Researcher: The target is a DUF3783 domain-containing protein from Spirochaetaceae, with this sequence: MLQELCILKGFSKEIADSAMSSLSEISGEETKTSFAPMTDSMQNRKVEDVLEDLFKGIPGEGKALTEGKRVVFMAVHSKERAVAIMRSVKSVSVNPHEIIFAMVTETALKWTVGHYIDHLAEEHEYMKTHNPAQDPDMKKV

The starting design is an 87-residue minibinder: MLEEFKRELEEVRATNDPTLILEFLYFAGIKFLKHDADDETAKEYLRLGVKVFEEIEEEQGDLLSEDDLYEVSATFYSVYFELKRRQ

Backbone model:
Amino acid sequence: MLQELCILKGFSKEIADSAMSSLSEISGEETKTSFAPMTDSMQNRKVEDVLEDLFKGIPGEGKALTEGKRVVFMAVHSKERAVAIMRSVKSVSVNPHEIIFAMVTETALKWTVGHYIDHLAEEHEYMKTHNPAQDPDMKKV
Amino acid sequence: MLEEFKRELEEVRATNDPTLILEFLYFAGIKFLKHDADDETAKEYLRLGVKVFEEIEEEQGDLLSEDDLYEVSATFYSVYFELKRRQ
Repeated sequence: MLQELCILKGFSKEIADSAMSSLSEISGEETKTSFAPMTDSMQNRKVEDVLEDLFKGIPGEGKALTEGKRVVFMAVHSKERAVAIMRSVKSVSVNPHEIIFAMVTETALKWTVGHYIDHLAEEHEYMKTHNPAQDPDMKKV
Repeated sequence: MLEEFKRELEEVRATNDPTLILEFLYFAGIKFLKHDADDETAKEYLRLGVKVFEEIEEEQGDLLSEDDLYEVSATFYSVYFELKRRQ
């Protein structure tokens, strides 16, 4: 059984539990998915170190960040699992286009959690006001 | 990964179904993020994918869901910003 992890910022415990329930209904028992709150102590730690602790079952210390911009940070096994998680979170949330979903990528591992979240928020605001077909920066890639 | 993407894109375009094309572009982008696609693959996804997205938006945009267009757009930007972070 493969273990997956989502770190949630900006979600109440009630909403996080509802999202987990929604995902469990879709997924059954083949994959074990954990929803962990992002805590204030995580902000200055590297993504890779936080993930290592959480995969070992070591919970984050400090206060859960349940307010502000909503971020779902996904360490999952496949694109299908990522989509299932995104749909589950969106199904129990208001204004789902305001939710920032991010895959754990090799680049993210070396950043601190707080620095990475700040960048994701800026990028999310940029993409909400741009059309990739009309964006000259997109065409320069 | 790149040659498979190009082949699959050609196949889905041949269906001439804009909803299927958008769905393919969405899942392809998420796949590339999940598997840490190399820069060449991600750049070609953006080059070819955005071109196809532009074509179907212009030609068949009134047939497409606004939510679907938003999700594919967001996925293009996710891949784009991942490339920028690598630089």

How does it sit on the target?

Modeller: All the structures here, and the effects of all mutations, are computed rather than measured. Binder helix 2 lies against the target's Val76 to Val83 stretch, and helix 3 meets a target loop running from Asn131 to Val141. Helix 4 touches that same loop and also reaches the target's Lys90, His97, Thr105 and the helix carrying Tyr116 to Met127.

Researcher: The binder's Arg86, at the end of helix 4, only grazes target Thr107. What does p.Arg86Ser do?

Modeller: Predicted affinity decreases sharply, so the starting design stays. The variant cannot be placed on the target with confidence. One marginal contact does not explain so large an effect.

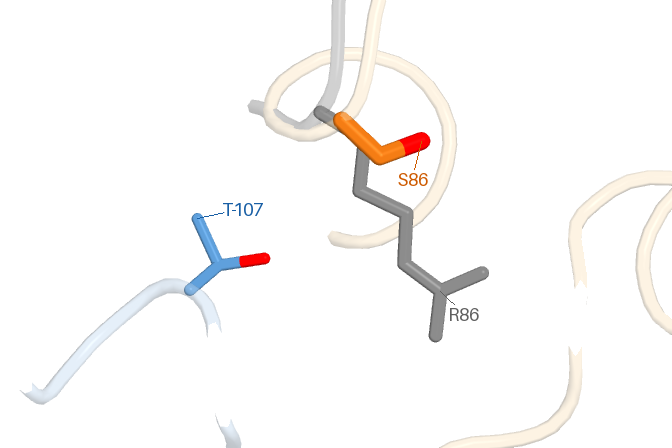
Close-up of p.Arg86Ser laid onto the earlier design's pose, with the old side chain gray, the new one orange and target Thr107 blue. Here and below, any dashes link polar atoms that lie close in one sampled model; the description keeps to bonds found in a majority of the models.

Researcher: Its neighbor Arg85 rests against target Trp111 and Tyr116, hydrogen-bonds to that tyrosine and forms a salt bridge with target Glu123. How does p.Arg85Lys fare?

Modeller: It is expected to be a much weaker binder, and it has no reliable pose. Lysine keeps the positive charge, so the site probably also depends on arginine's reach and its flat guanidinium group, which can lie against rings while donating several hydrogen bonds.

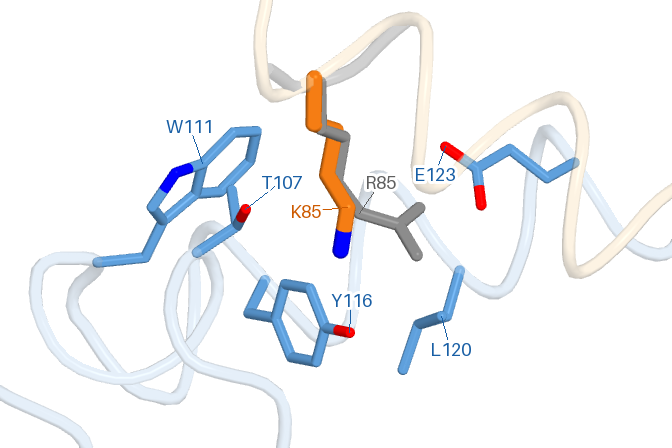
The p.Arg85Lys variant laid onto the earlier pose, with target Trp111, Tyr116 and Glu123.

Researcher: Glu71, in binder helix 4, makes a salt bridge with target Lys90. What about p.Glu71Asp?

Modeller: Predicted affinity increases greatly, and this becomes the best design so far. Asp71 makes the same salt bridge. Being one methylene shorter, it may hold the charge in place with less flexibility, though the contacts alone don't account for the size of the gain.

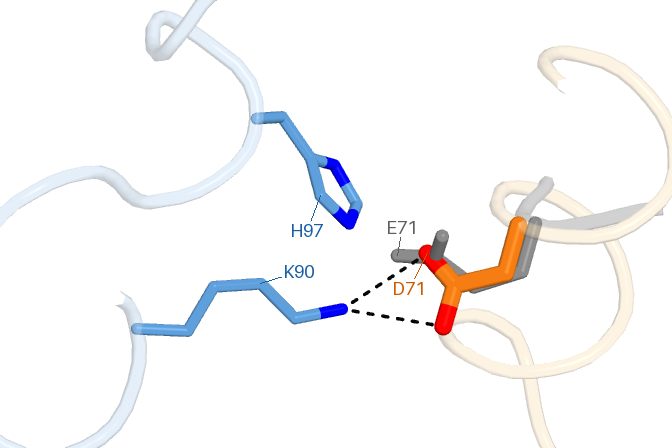
Close-up of p.Glu71Asp with target Lys90 and His97.

Researcher: With Asp71 carried forward, what happens when p.Arg86Leu replaces the arginine that brushes target Thr107?

Modeller: The calculation strongly disfavors it, and no trustworthy pose emerges. A hydrophobic side chain fails to stand in for arginine, just as a small polar one does, for reasons the contacts don't reveal.

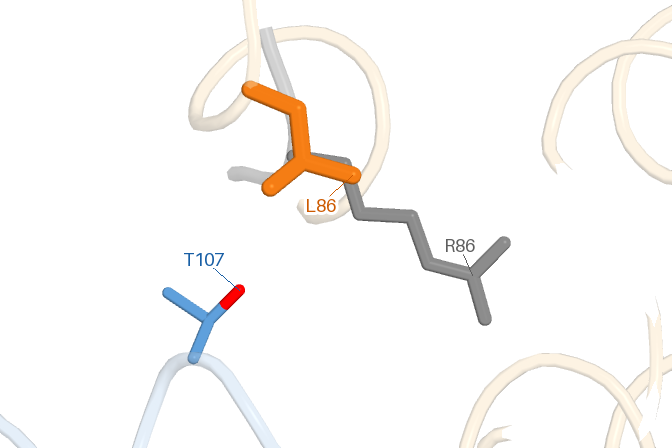
Close-up of p.Arg86Leu beside target Thr107.

Researcher: Phe76, in binder helix 4, leans on target Pro132. How does p.Phe76Met compare?

Modeller: It is predicted to diminish binding substantially. Methionine still touches that proline, and binder Tyr77 gains contact with target Asn131, but binder Leu46 loses target Met138. A rigid aromatic ring probably supports the packing around this loop better than a flexible chain.

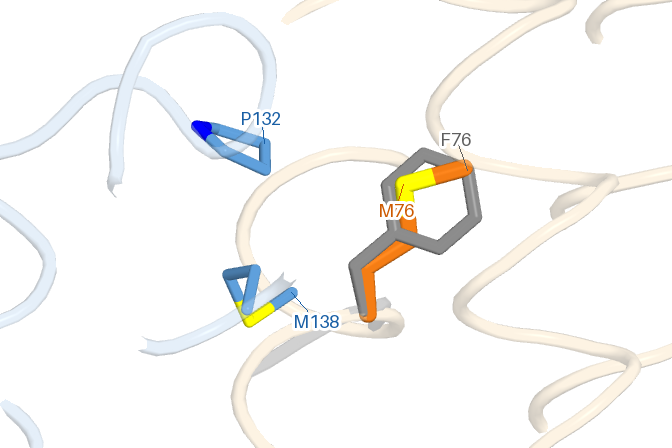
The p.Phe76Met site with target Pro132 and Met138.

Researcher: In the Asp71 design, Arg85 still engages target Trp111, Tyr116 and Glu123. What does p.Arg85Lys do in this setting?

Modeller: Predicted affinity again decreases steeply, and the binder's placement is uncertain. The gain at position 71 apparently cannot make up for losing the guanidinium group farther along the helix.

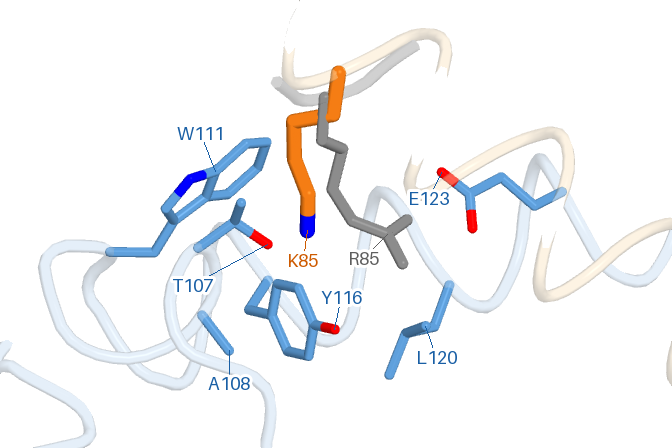
The p.Arg85Lys variant overlaid on the earlier pose, near target Ala108, Trp111, Tyr116 and Glu123.

Researcher: Binder Glu82, also in helix 4, sits against target Thr105 and Thr107 and hydrogen-bonds to both. And p.Glu82Tyr?

Modeller: That variant is expected to be a far weaker binder. Tyrosine finds no stable partner, and contacts shift elsewhere: helix 2 loses some with target Lys79 and Glu80 while gaining others with Met86 and Met103. A carboxylate can accept hydrogen bonds from both threonines, whereas the bulky ring may push the binder out of position.

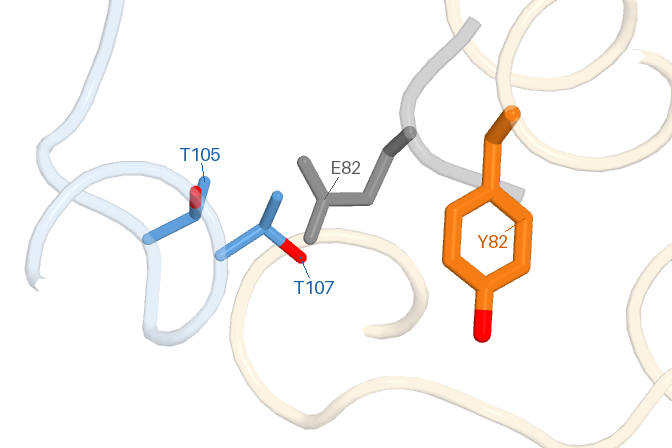
Close-up of p.Glu82Tyr with target Thr105 and Thr107.

Researcher: Back at binder Arg86 and its glancing contact with target Thr107, what comes of p.Arg86His?

Modeller: It is disfavored by the calculation, though less severely than serine or leucine. Histidine likewise only skims the threonine. Arginine's positive charge might help near the helix's C-terminal end, but the contacts leave the preference unexplained.

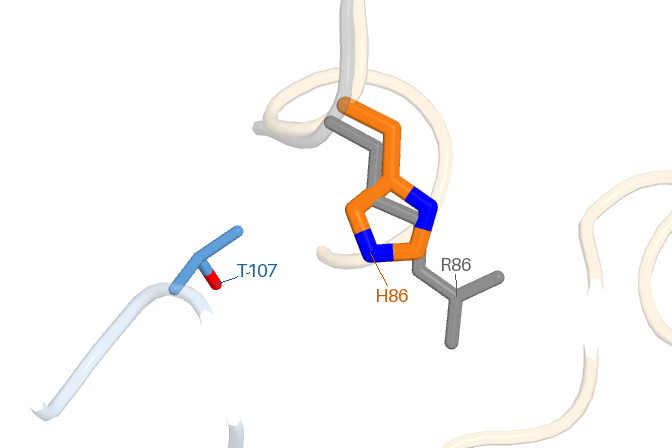
The p.Arg86His site next to target Thr107.

Researcher: In binder helix 2, Phe27 lies against target Lys79, Glu80 and Val83. What is the prediction for p.Phe27Trp?

Modeller: Predicted affinity decreases by a wide margin, with no dependable pose to inspect. Tryptophan's double ring may be too large to fit where these two helices meet.

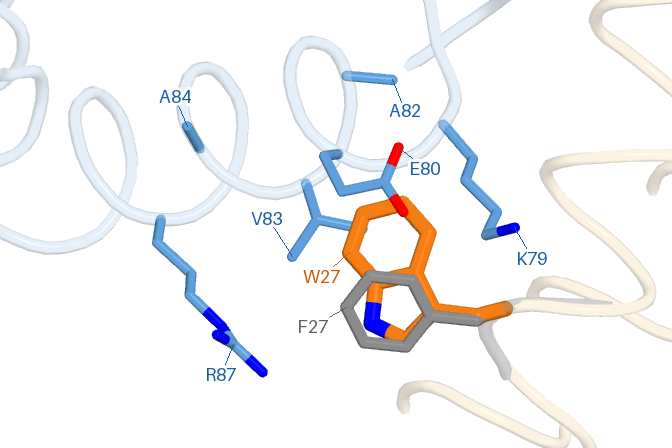
The p.Phe27Trp variant laid onto the earlier pose, with target Lys79, Glu80, Val83 and Arg87.

Researcher: Tyr70, in binder helix 4, touches target His97 and Met127 and hydrogen-bonds to the His97 backbone. How does p.Tyr70Leu do?

Modeller: It is heavily disfavored by the calculation. Leucine still meets target His97, as binder Asp67 now does, but the hydrogen bond and the Met127 contact are gone. Tyrosine seems to bridge two parts of the target with its ring and hydroxyl, which leucine cannot do.

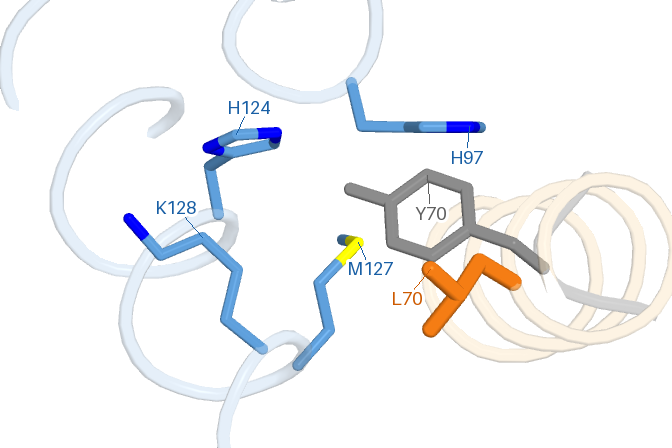
Close-up of p.Tyr70Leu with target His97, His124 and Met127.

Researcher: What if binder Phe27, against target Lys79, Glu80 and Val83, undergoes p.Phe27Ile?

Modeller: Predicted affinity is about the same, and phenylalanine stays. Isoleucine keeps only the Lys79 contact, so the other two appear dispensable. Taken with tryptophan, this suggests the position tolerates a smaller hydrophobic side chain more readily than a larger one.

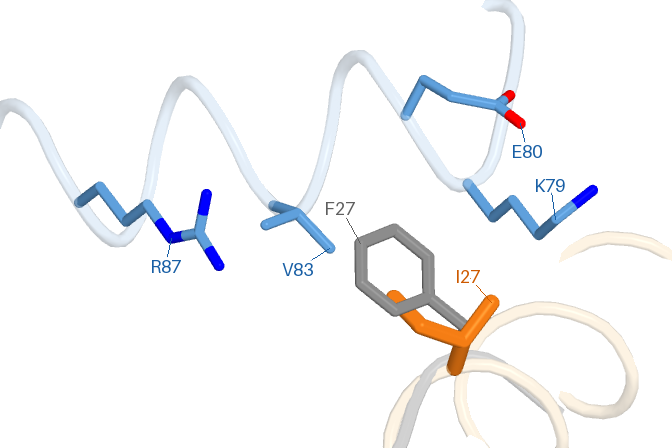
The p.Phe27Ile site with target Lys79, Glu80 and Val83.

Researcher: What does p.Arg85Ala do at the binder position that meets target Trp111, Tyr116 and Glu123?

Modeller: It is predicted to diminish binding greatly, and the complex has no convincing arrangement. A methyl group can form neither the salt bridge nor the hydrogen bond, and presumably falls short of the aromatic rings too.

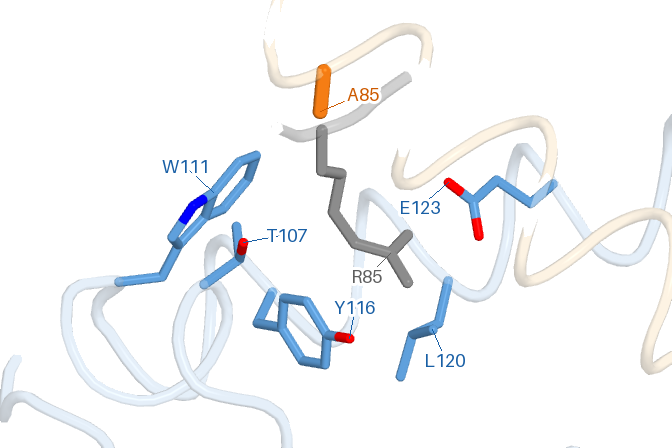
Close-up of p.Arg85Ala with target Trp111, Tyr116 and Glu123.

Researcher: Tyr77, in binder helix 4, sits among target Tyr126, Met127, His130, Pro132, Asp135 and Met138, with a hydrogen bond to the aspartate. What about p.Tyr77Ser?

Modeller: This is expected to be a much weaker binder, and its pose is unresolved. Serine has a hydroxyl too, but is probably far too short to fill the hollow between the target's helix and loop or to reach Asp135.

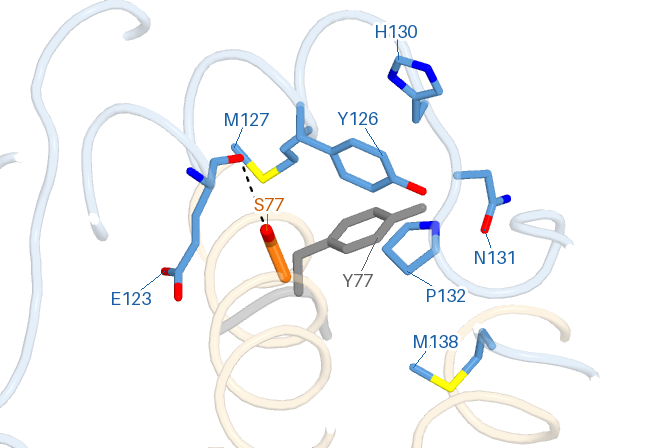
The p.Tyr77Ser site among target Tyr126, Met127, His130, Pro132 and Met138.

Researcher: Returning to binder Tyr70, which spans target His97 and Met127, how does p.Tyr70Lys fare?

Modeller: Predicted affinity decreases. Lysine makes no lasting contact with the target, and binder Ala74 loses its contact with target Met127. This again points to the value of tyrosine's ring and hydroxyl, although the contacts don't show why lysine costs less than leucine.

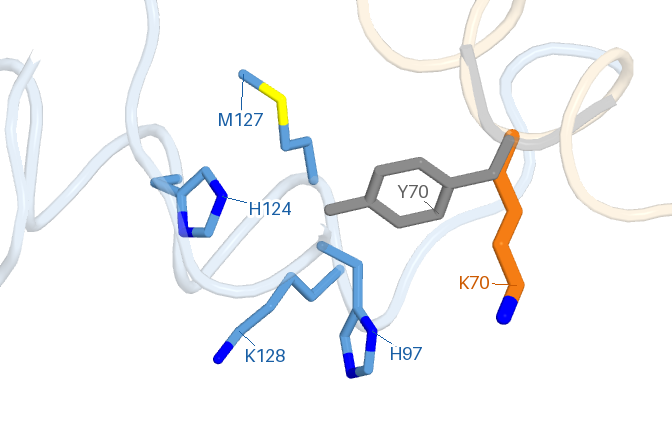
Close-up of p.Tyr70Lys with target His97, Met127 and Lys128.

Researcher: Lys34, in binder helix 2, touches target Val76, His77 and Met103 and hydrogen-bonds to the Val76 backbone. What does p.Lys34Val do?

Modeller: It is predicted to boost binding, and joins Asp71 in the best design so far. Valine gives up the hydrogen bond but keeps those neighbors and adds target Ser78, while binder Ile30 gains target Val83 and Met103. A compact nonpolar side chain likely lets helix 2 settle more snugly onto this largely hydrophobic patch.

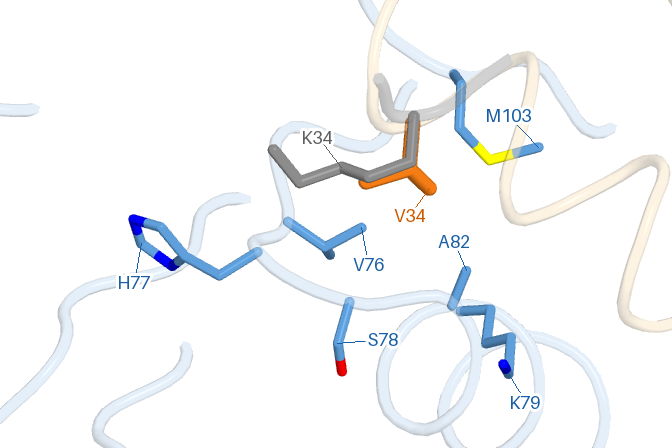
The p.Lys34Val site with target Val76, His77, Ser78 and Met103.

Researcher: In that design, binder loop residue Asp36 touches target Thr105 and Glu106, hydrogen-bonding to the glutamate's backbone while sitting near its negative charge. And p.Asp36Asn?

Modeller: The calculation has no real preference, so aspartate remains. Asparagine keeps the Glu106 contact and backbone bond but loses Thr105, and binder Tyr70 gains a hydrogen bond to target His124. Either the charge repulsion is mild, or relieving it is offset by the lost packing.

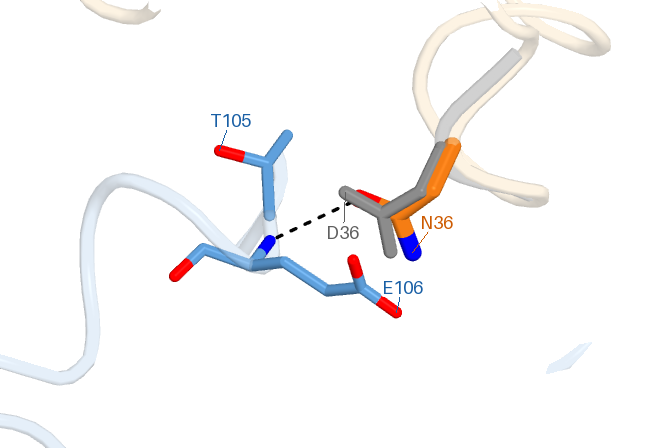
Close-up of p.Asp36Asn with target Thr105 and Glu106.

Researcher: Glu54, in binder helix 3, rests on target Ala133. How does p.Glu54Leu compare?

Modeller: Predicted affinity is essentially unchanged, and the mutation is not kept. Leucine touches the same alanine, as does binder Val50 now. This spot may be too exposed for extra hydrophobic surface to matter.

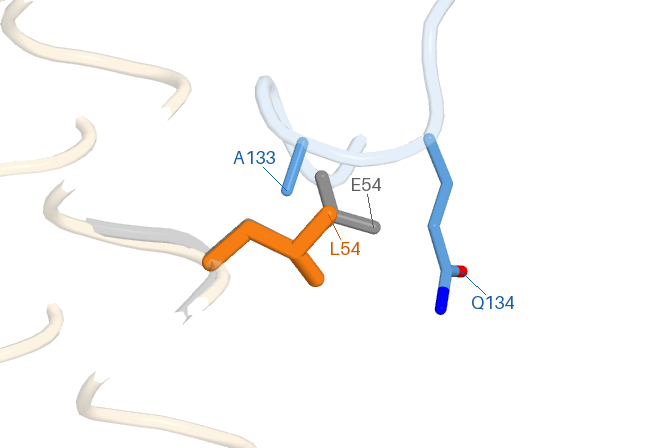
The p.Glu54Leu site beside target Ala133 and Gln134.

Researcher: What happens with p.Arg85Tyr, given the arginine's contacts with target Trp111, Tyr116 and Glu123?

Modeller: The variant is expected to be a weaker binder. Tyrosine trades those partners for packing and a hydrogen bond with target His119, and binder Asp36 loses target Thr105. The new partner may explain why the penalty is milder than with lysine or alanine, but it doesn't seem to replace arginine's network.

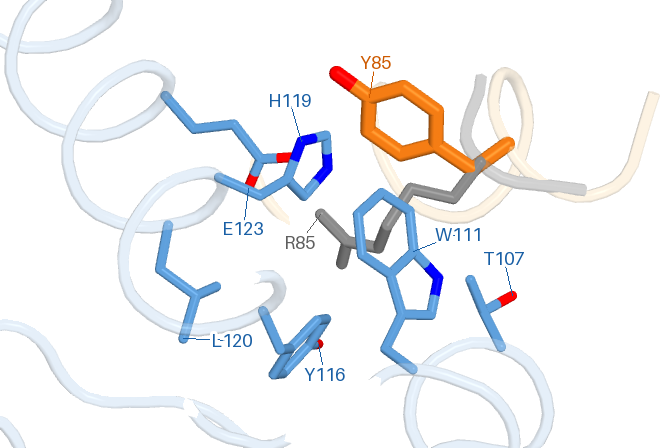
Close-up of p.Arg85Tyr with target Trp111, Tyr116, His119 and Glu123.

Researcher: Ser78, in binder helix 4, has no consistent contact with the target. What does p.Ser78Ala do?

Modeller: It is neither favored nor disfavored by the calculation, so serine stays. Alanine finds no steady partner either. It generally suits helices better, but any such benefit doesn't show here.

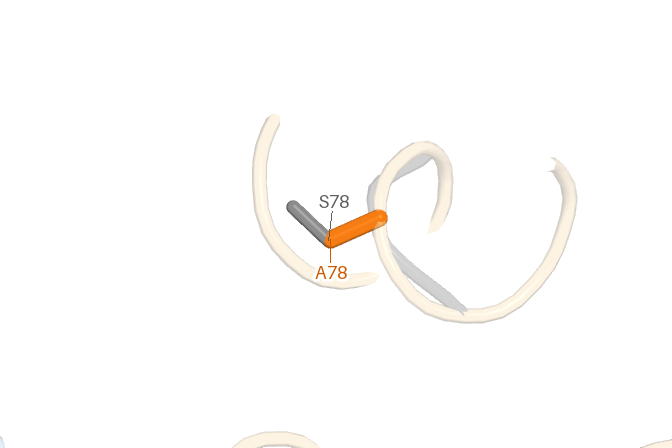
Close-up of p.Ser78Ala, with no target residue near enough to be drawn.

Researcher: Which design comes out best overall?

Modeller: The one carrying p.Lys34Val + p.Glu71Asp. It is expected to be a much stronger binder than the starting design, and its interface is modelled with confidence. Its sequence is: MLEEFKRELEEVRATNDPTLILEFLYFAGIKFLVHDADDETAKEYLRLGVKVFEEIEEEQGDLLSEDDLYDVSATFYSVYFELKRRQ

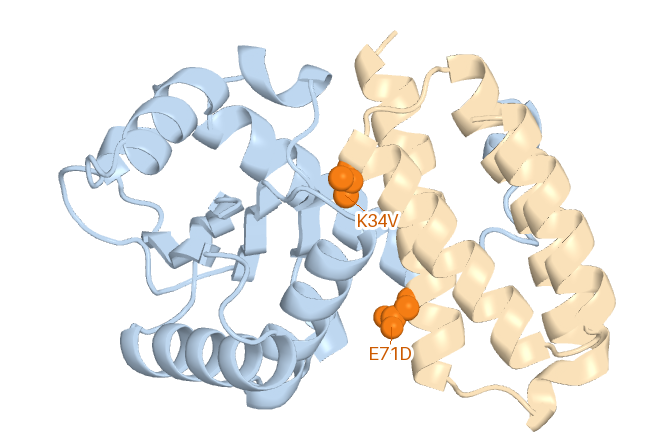
The whole final complex, with the target pale blue, the binder pale orange and the side chains changed by p.Lys34Val + p.Glu71Asp as orange spheres.

Researcher: So what does this target want from a binder?

Modeller: The predictions favor an interface carried mainly by binder helix 4, with aromatic side chains at three places: Tyr70 bridging target His97 and Met127, Phe76 against target Pro132, and Tyr77 tucked between the target's helix and loop. They also favor charged residues of particular shapes: the short Asp71 for target Lys90, Glu82 for target Thr105 and Thr107, and Arg85 for target Trp111, Tyr116 and Glu123. Arginine is preferred at binder position 86 too, despite making little contact.

On helix 2, the calculation favors a compact hydrophobic valine at 34 and accepts phenylalanine or isoleucine at 27. Binder positions 36, 54 and 78 each tolerate the one alternative tried. The predictions argue against bulky replacements at 27 and 82, against removing the rings at 70, 76 and 77, and against replacing Arg85 or Arg86. They also warn against treating residues of like charge as interchangeable, since at 71 and 85 such swaps move predicted affinity a long way, in opposite directions.